# Side-chain changes in a minibinder for a stress-response A/B barrel protein

The site on this stress-response A/B barrel domain-containing protein poses a mixed chemical problem: aspartates and lysines lie alongside small nonpolar helical residues and a hydrophobic patch where helix meets sheet. A binder has to accommodate both the charges and the nonpolar surface.

Target sequence: MIKHIVFFKLKDRAPEKVQETVAVLRNMEGKIPQLLSIEVGADIIRSERSFDIALVTVVASLDDLQAYQVHPEHKKVIAHINEVKEVSYAVDYEI

Starting binder, a 72-residue minibinder: MSDREIIRLAAAIVREFREARRRGGMNGGNNRDLDQLEQQLRALAADLPPENQAIVEGLIDVLYSDDGWPDF

This is the structural model for those sequences.
């Protein structure tokens, strides 16, 4: 299995904007068969080194990761996130 | 093959082609190879339900893209 972790920093970092974005990410839950688990959290420290949101997902393989990323429900999320994010970084590792 | 196995195979075809193109540098894959791979992917998806056909359509878009892995 693969754990796929993404940190987002938003252009507008107001708490209500962060929670809107968390809700958009959480909307994928139960809609994408390749997505074995999903967890979304807003940062609670909000220091200068903090990002705003963590997305933590599990898929069965790299091929399932690719299928997840092109899934129509994920594409809707991509369109929204690309409008609001300043930067993101990802880590992928086997579990 | 199940629908999930078909999608995994389609994803593997796209990933392996893009890895081979990256290793080949500027001389990776040509338009004829892409046309043949697209035809193969469409044949794999021919009997899938519309939702699963949409996934394979997304994989075909990746096949033609110069982009790397999505940000998320």
């Amino acid at each position: 299995m693969i754990k796929h972790i993404v940190f987002f920093k938003l252009k507008d970092r107001a708490p209500e904007k962060v929670q809107e974005t968390v809700a958009v990410l959480r909307n994928m839950e139960g809609k994408i068969p390749q997505l074995l688990s999903i967890e979304v959290g807003a940062d609670i420290i909000r220091s200068e080194r903090s990002f705003d949101i963590a997305l933590v997902t599990v898929v069965a393989s790299l091929d399932d990761l690719q299928a997840y990323q092109v899934h129509p429900e994920h594409k809707k999320v991509i369109a929204h996130i690309n409008e609001v994010k300043e930067v993101s970084y990802a880590v992928d590792y086997e579990i | 093959m199940s629908d999930r196995e078909i999608i995994r195979l389609a994803a593997a075809i796209v990933r392996e082609f893009r890895e081979a193109r990256r290793r080949g540098g500027m001389n990776g894959g040509n338009n004829r190879d892409l046309d043949q791979l697209e035809q193969q992917l469409r044949a794999l998806a021919a009997d899938l339900p519309p939702e699963n056909q949409a996934i394979v359509e997304g994989l075909i878009d990746v096949l033609y893209s110069d982009d790397g892995w999505p940000d998320f």

All structures and effects reported here come from computational prediction, not measurement. The binder meets the target with its first helix, third helix and C-terminal loop. Each round alters the template, meaning the best design so far, and is compared with it.

## Round 1: D71Q

Binder Asp71, in the C-terminal loop, forms a salt bridge with target Lys85. D71Q decreases predicted affinity. The glutamine only brushes target Lys85, Ser88 and Ala90, and the lost charge pair may explain the decline. The template stays.

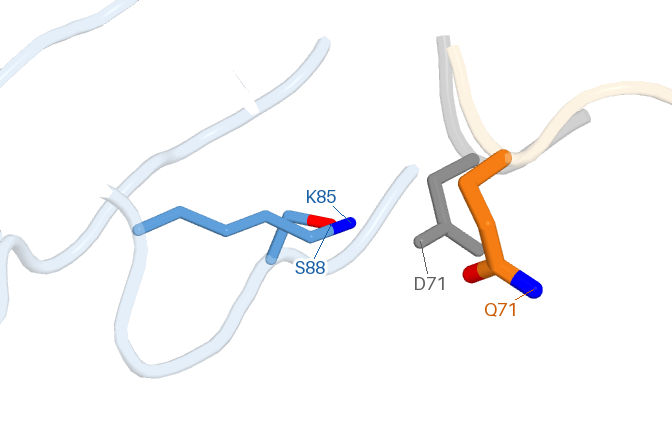
D71Q beside target Lys85 and Ser88, with the old side chain gray, the new one orange and target residues blue. The close-ups each come from a single predicted structure, whose polar contacts are dashed; only those that persist from model to model count as bonds in the text.

## Round 2: N30S and L34I

Binder Asn30, in a loop, and Leu34, in the second helix, make no steady target contact. The variant's predicted affinity is similar to the template's. Both new side chains also stay clear of the target, which probably explains the indifference. Neither is kept.

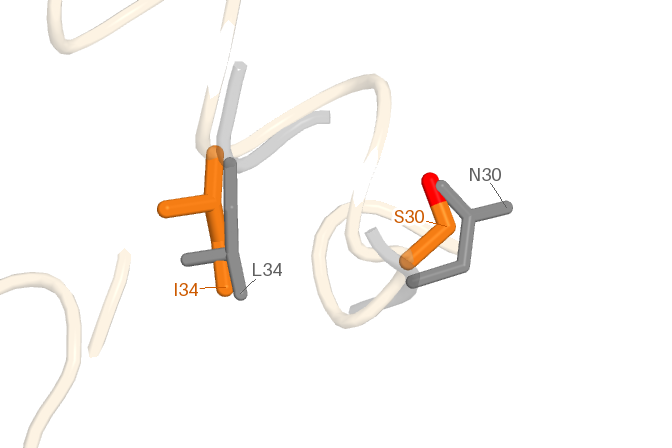
N30S and L34I, with no target residue close enough to draw.

## Round 3: I7T and R8E

In the binder's first helix, Ile7 grazes target Gln34 and Ala67, while Arg8 lies against target Asp64 and forms a salt bridge with it. The pair badly hurts predicted binding and is discarded. No reliable complex emerges. Glutamate would likely repel the target aspartate, although I7T may contribute too.

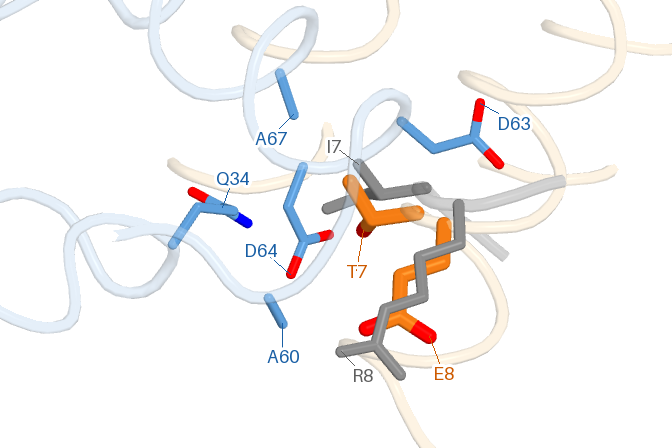
R8E and I7T with target Gln34, Ala60, Asp63, Asp64 and Ala67.

## Round 4: I55F

Binder Ile55, in the third helix, rests against target Ala67 and His71. Calculations indicate that I55F strongly disfavors complex formation, so isoleucine remains. The model cannot place the binder with confidence, plausibly because the ring is too large for this space between helices.

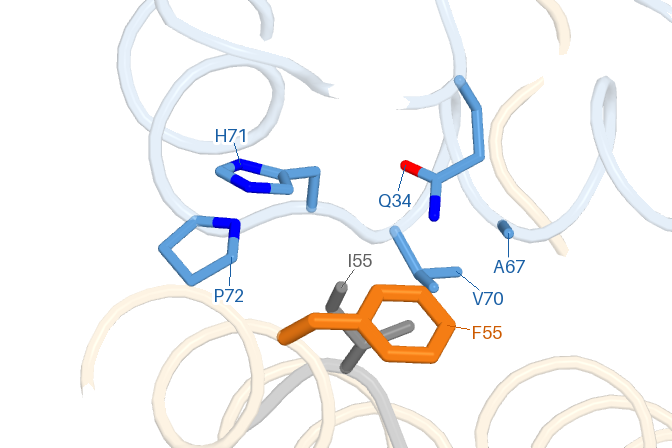
I55F with target Gln34, Ala67, Val70, His71 and Pro72.

## Round 5: A54T and F72N

Binder Ala54, in the third helix, touches target Pro72. The binder's terminal Phe72 nestles among target Val6, Phe8, His74, Ile78 and Ile81, with a backbone hydrogen bond to His74. The pair is predicted to be highly detrimental to binding and is dropped. The binding mode becomes uncertain. Asparagine seems a poor match for that hydrophobic pocket, but its effect is not isolated.

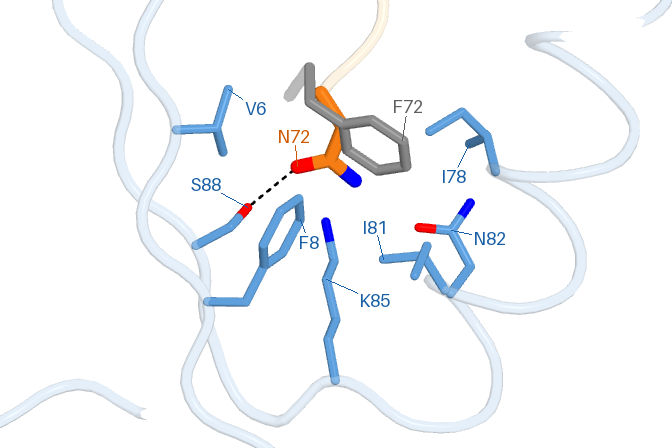
F72N with target residues including Val6, Phe8, Ile78 and Ile81.

## Round 6: I55V and W69F

Binder Ile55 contacts target Ala67 and His71, and binder Trp69, in the C-terminal loop, contacts target Leu65 and Gln66. The modelled variant binds more favorably and becomes the template.

Valine keeps both of isoleucine's partners, while phenylalanine meets target Gln66 and Val70. Binder Glu51 gains packing against target His71, although binder Arg8 loses its packing on target Asp64 and binder Asp71 loses its salt bridge. Smaller side chains may let the surfaces fit better, consistent with I55F, but neither change can be credited alone.

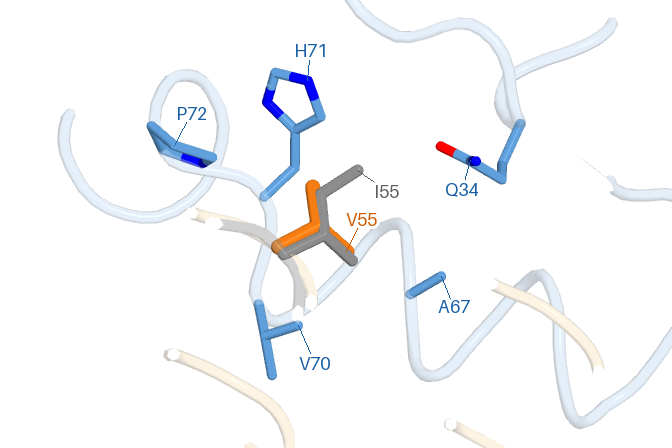
I55V with target Gln34, Ala67, Val70, His71 and Pro72.

## Round 7: P49S

Binder Pro49 lies in the loop before the third helix, without steady target contact. P49S leaves predicted affinity about the same and is not adopted. Serine also makes no lasting contact, and the loop appears to tolerate losing proline's rigidity.

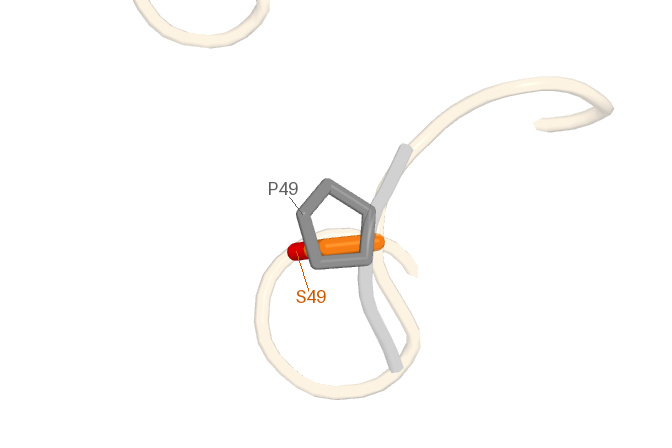
P49S, with no target residue near enough to show.

## Round 8: V62Y and F72S

Binder Val62, in the third helix, grazes target Val70, and binder Phe72 fills the hydrophobic pocket. Predicted affinity is lower for this variant, and the template stands.

Tyrosine reaches target Gln66, and binder Phe69 shifts from target Val70 to Gln69. Serine hydrogen-bonds to target His4 and His74 and still touches Phe8, but gives up Val6, Ile78 and Ile81. The polar contacts probably fail to replace the lost nonpolar burial, though V62Y may share responsibility.

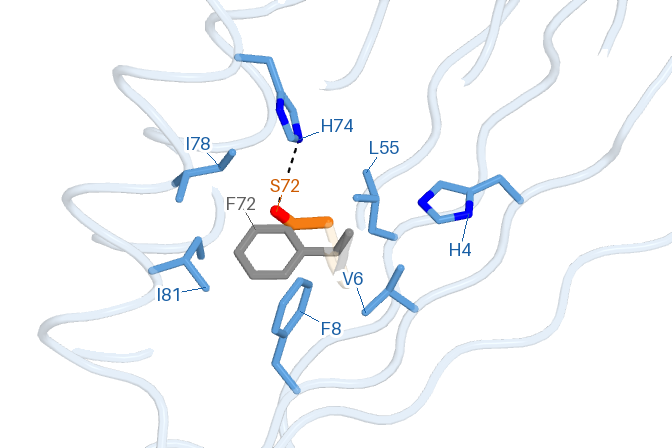
F72S with target residues including His4, Val6, Phe8, His74, Ile78 and Ile81.

## Round 9: R8W and P70L

Binder Arg8 pairs with target Asp64. Binder Pro70, in the C-terminal loop, lies against target Gln69 and Ile78, with a backbone hydrogen bond to Gln69. These changes severely hurt predicted binding and are set aside. No dependable arrangement is found. Losing the salt bridge, loosening the loop, or both could be responsible.

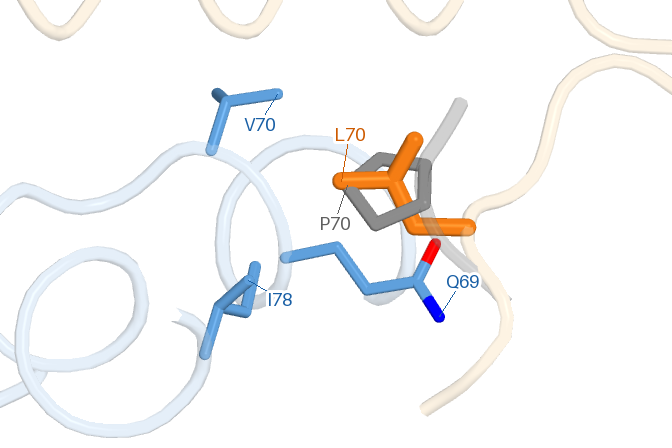
P70L with target Gln69, Val70 and Ile78.

## Round 10: A11R and F72Q

Binder Ala11, in the first helix, sits against target Asp63, and binder Phe72 occupies the pocket. The pair strongly disfavors complex formation in the calculations and is not kept. The binder's placement is unresolved. Arginine could complement the aspartate but may lack room, while glutamine brings a polar amide to a nonpolar site.

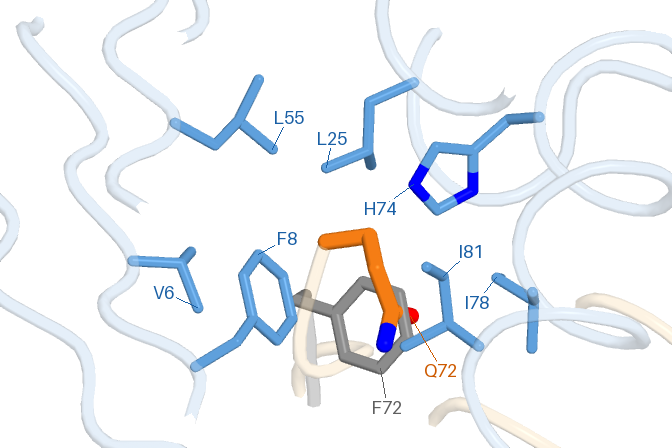
F72Q with target residues including Val6, Phe8, His74, Ile78 and Ile81.

## Round 11: I7L and A11I

Binder Ile7 lightly touches target Gln34 and Ala67, and binder Ala11 meets target Asp63. The pair is likely very detrimental to modelled binding, so the template is retained.

Leucine grazes only Gln34, while the new isoleucine contacts target Asp63, Gln66 and Ala67. Binder Arg15 gains a hydrogen bond to target Gln66, and binder Glu51 loses its packing against target His71. These contacts do not readily explain so large a decline, though extra bulk at position 11 may disturb the fit.

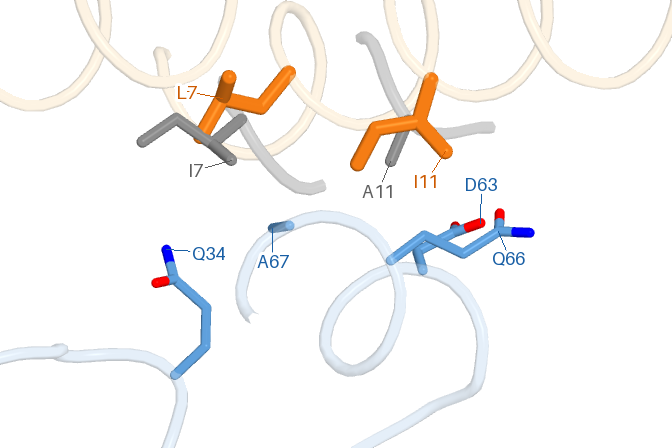
A11I and I7L with target Gln34, Asp63, Gln66 and Ala67.

## Round 12: E51T and G58P

In the binder's third helix, Glu51 lies against target His71 and hydrogen-bonds to it, while Gly58 skims target Val70 and Lys75. The modelled variant binds far less favorably and is discarded. It has no well-defined docking position. Proline could distort the helix, and threonine may be too short to reach the histidine.

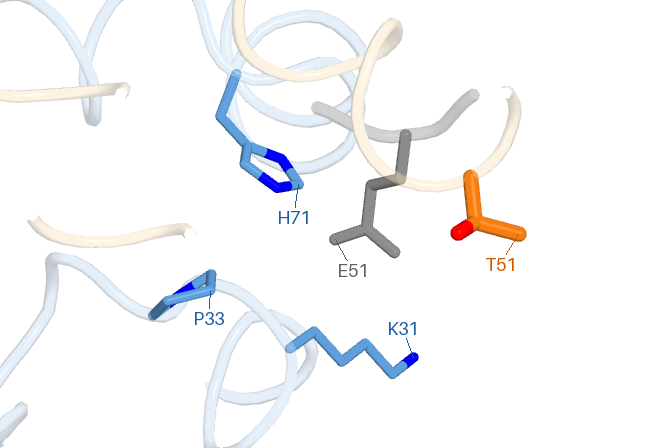
E51T laid onto the earlier design's pose, with target Lys31, Pro33 and His71.

## Round 13: A11E

Binder Ala11 faces target Asp63 at close range. A11E sharply decreases predicted affinity, and alanine stays. No trustworthy complex is obtained. Limited room would fit all three larger residues tried here, and glutamate probably adds repulsion from target Asp63 and Asp64.

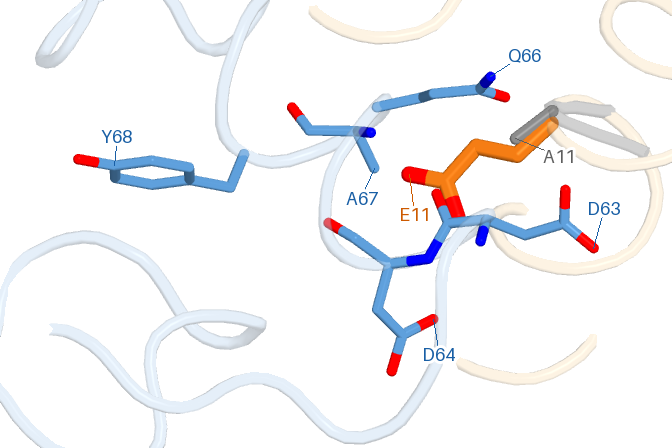
A11E laid onto the earlier design's pose, with target Asp63, Asp64, Gln66, Ala67 and Tyr68.

## Round 14: A54L

Binder Ala54 contacts target Pro72. Predicted affinity with A54L is similar, so the template is unchanged. Leucine touches the same proline, and binder Arg8 gains contact with target Asp63. The position seems open enough to accept bulk without rewarding it, which points toward F72N as the greater liability in round 5.

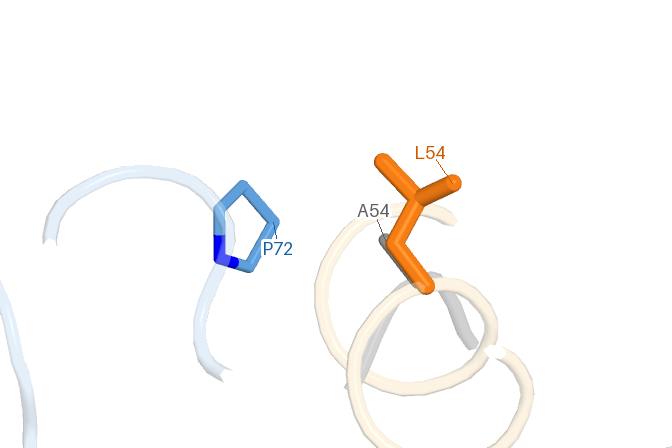
A54L beside target Pro72.

## Round 15: I7A and P70A

Binder Ile7 brushes target Gln34 and Ala67, and binder Pro70 rests on target Gln69 and Ile78. The pair greatly hurts predicted binding and is dropped. The model yields no convincing complex. Both changes remove nonpolar surface, and P70A may also loosen the loop leading to binder Phe72. Their effects cannot be separated.

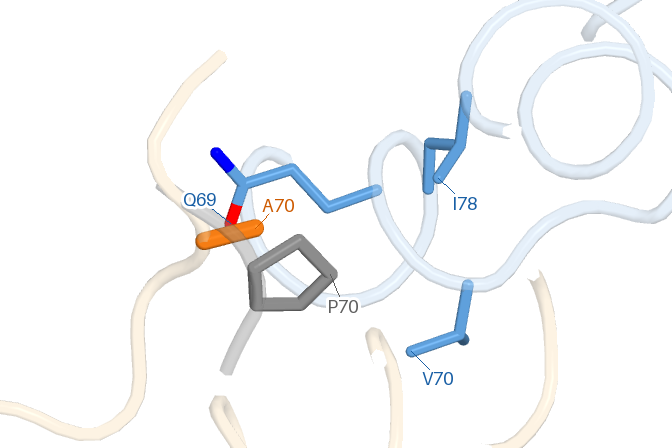
P70A with target Gln69, Val70 and Ile78.

## Round 16: L59F

Binder Leu59, in the third helix, contacts target Val70. Calculations indicate that L59F favors complex formation, and the variant becomes the template.

The ring spans target Gln66, Ala67 and Val70. Binder Arg8 gains packing against target Asp63, and binder Arg15 gains contact with target Leu62 and a hydrogen bond to Gln66. A broad nonpolar face probably covers this stretch of helix better than leucine does.

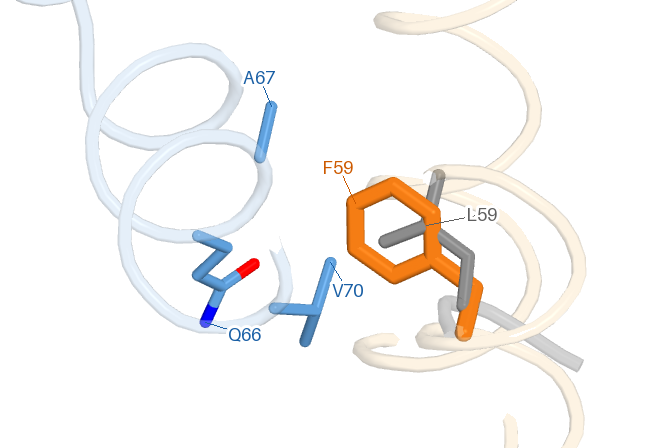
L59F with target Gln66, Ala67 and Val70.

## Round 17: R8W and F72M

Binder Arg8 touches target Asp63 and forms a salt bridge with Asp64, while binder Phe72 sits in the pocket. The pair is predicted to be detrimental to binding and is not carried forward.

Tryptophan keeps the Asp63 contact but offers Asp64 only a hydrogen bond. Methionine retains all of phenylalanine's partners and adds a backbone hydrogen bond to target Gln69. The cost may lie in the missing charge or the more flexible pocket residue. That a complex still forms with R8W casts some suspicion on P70L in round 9.

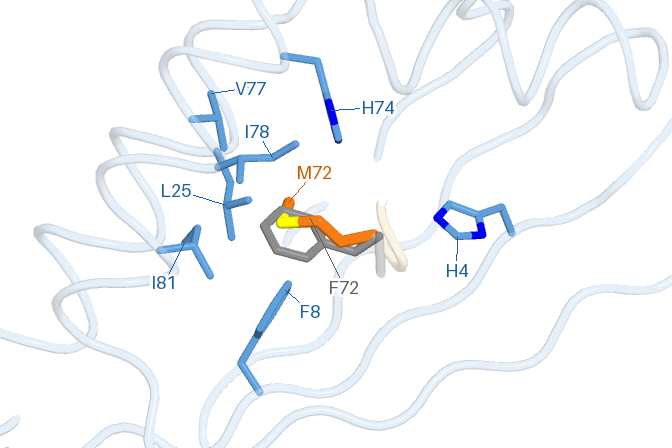
F72M with target residues including Phe8, His74, Val77, Ile78 and Ile81.

## Round 18: V14T and P49S

Neither binder Val14, in the first helix, nor binder Pro49 has a steady target contact. The modelled variant binds more favorably and becomes the template.

Neither new residue gains steady contact, and the salt bridge from binder Asp71 to target Lys85, which had reappeared, is lost. The contacts do not explain the gain. P49S alone was neutral on an earlier template, which suggests a role for V14T without establishing it.

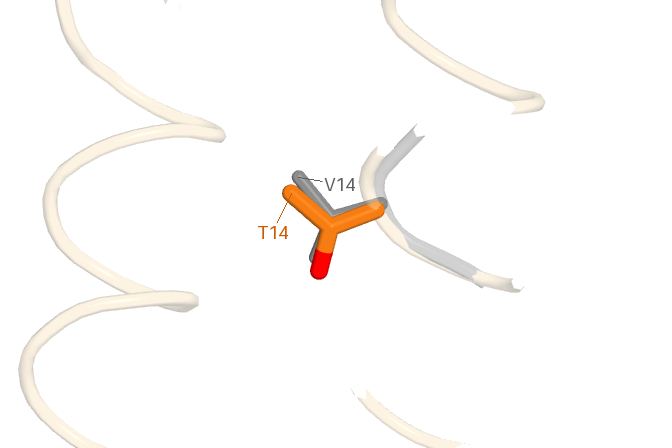
V14T, with no target residue within drawing range.

## Round 19: R8K and F59E

Binder Arg8 engages target Asp63 and Asp64, and binder Phe59 covers target Gln66, Ala67 and Val70. The pair greatly decreases predicted affinity, and the template stands. No confident placement results. Lysine preserves the positive charge, so putting a carboxylate on a largely nonpolar patch is the likelier cause, though unproven.

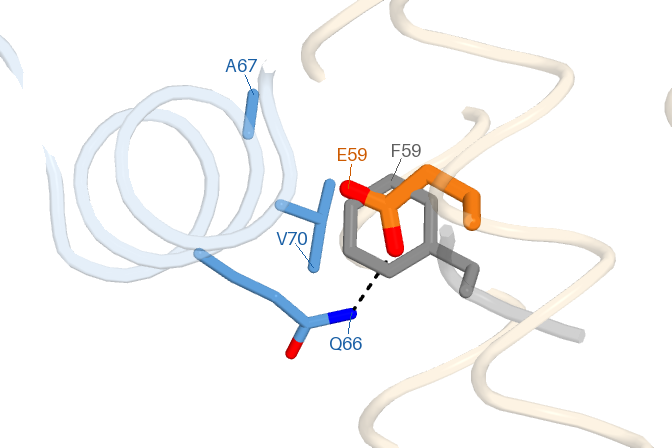
F59E with target Gln66, Ala67 and Val70.

## The resulting design

The best design is the round 18 variant, carrying V14T, P49S, I55V, L59F and W69F. Its interface is modelled with confidence, and its predicted binding is far better than the starting binder's.

Final sequence: MSDREIIRLAAAITREFREARRRGGMNGGNNRDLDQLEQQLRALAADLSPENQAVVEGFIDVLYSDDGFPDF

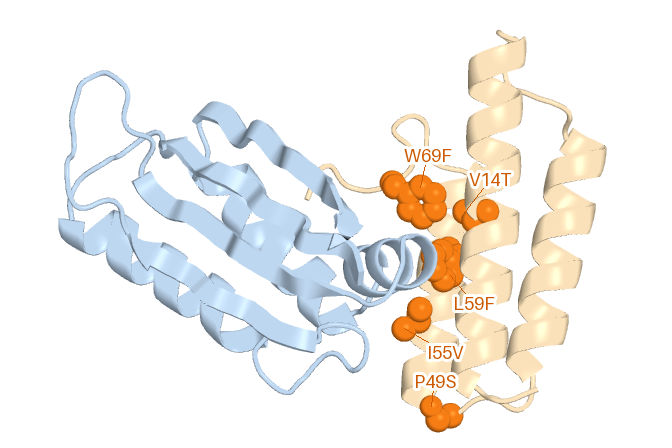
The final complex, with the target pale blue, the binder pale orange and side chains that differ from the start as orange spheres.

## What the target wants from a binder

The predictions favor nonpolar side chains sized to each site. Binder position 55 suits a compact residue such as valine against target Ala67 and His71, whereas position 59 suits phenylalanine across target Gln66, Ala67 and Val70. In the binder's tail, the favored arrangement has Phe69 against target Gln66, Pro70 against target Gln69 and Ile78, and Phe72 in the pocket of target Val6, Phe8, His74, Ile78 and Ile81.

Around these, the models favor binder Arg8 and Arg15 opposite target Asp64 and Asp63, with a small Ala11 between them. Binder Glu51 hydrogen-bonds to target His71, and binder Asp61, never varied, pairs with target Lys75. Aspartate is preferred to glutamine at binder position 71, although its salt bridge comes and goes.

The predictions argue most directly against a ring at binder position 55 and glutamate at 11. Paired changes also caution against other bulk at 11, acids at 8 or 59, polar residues at 72, proline within the third helix, and replacing binder Ile7 or Pro70.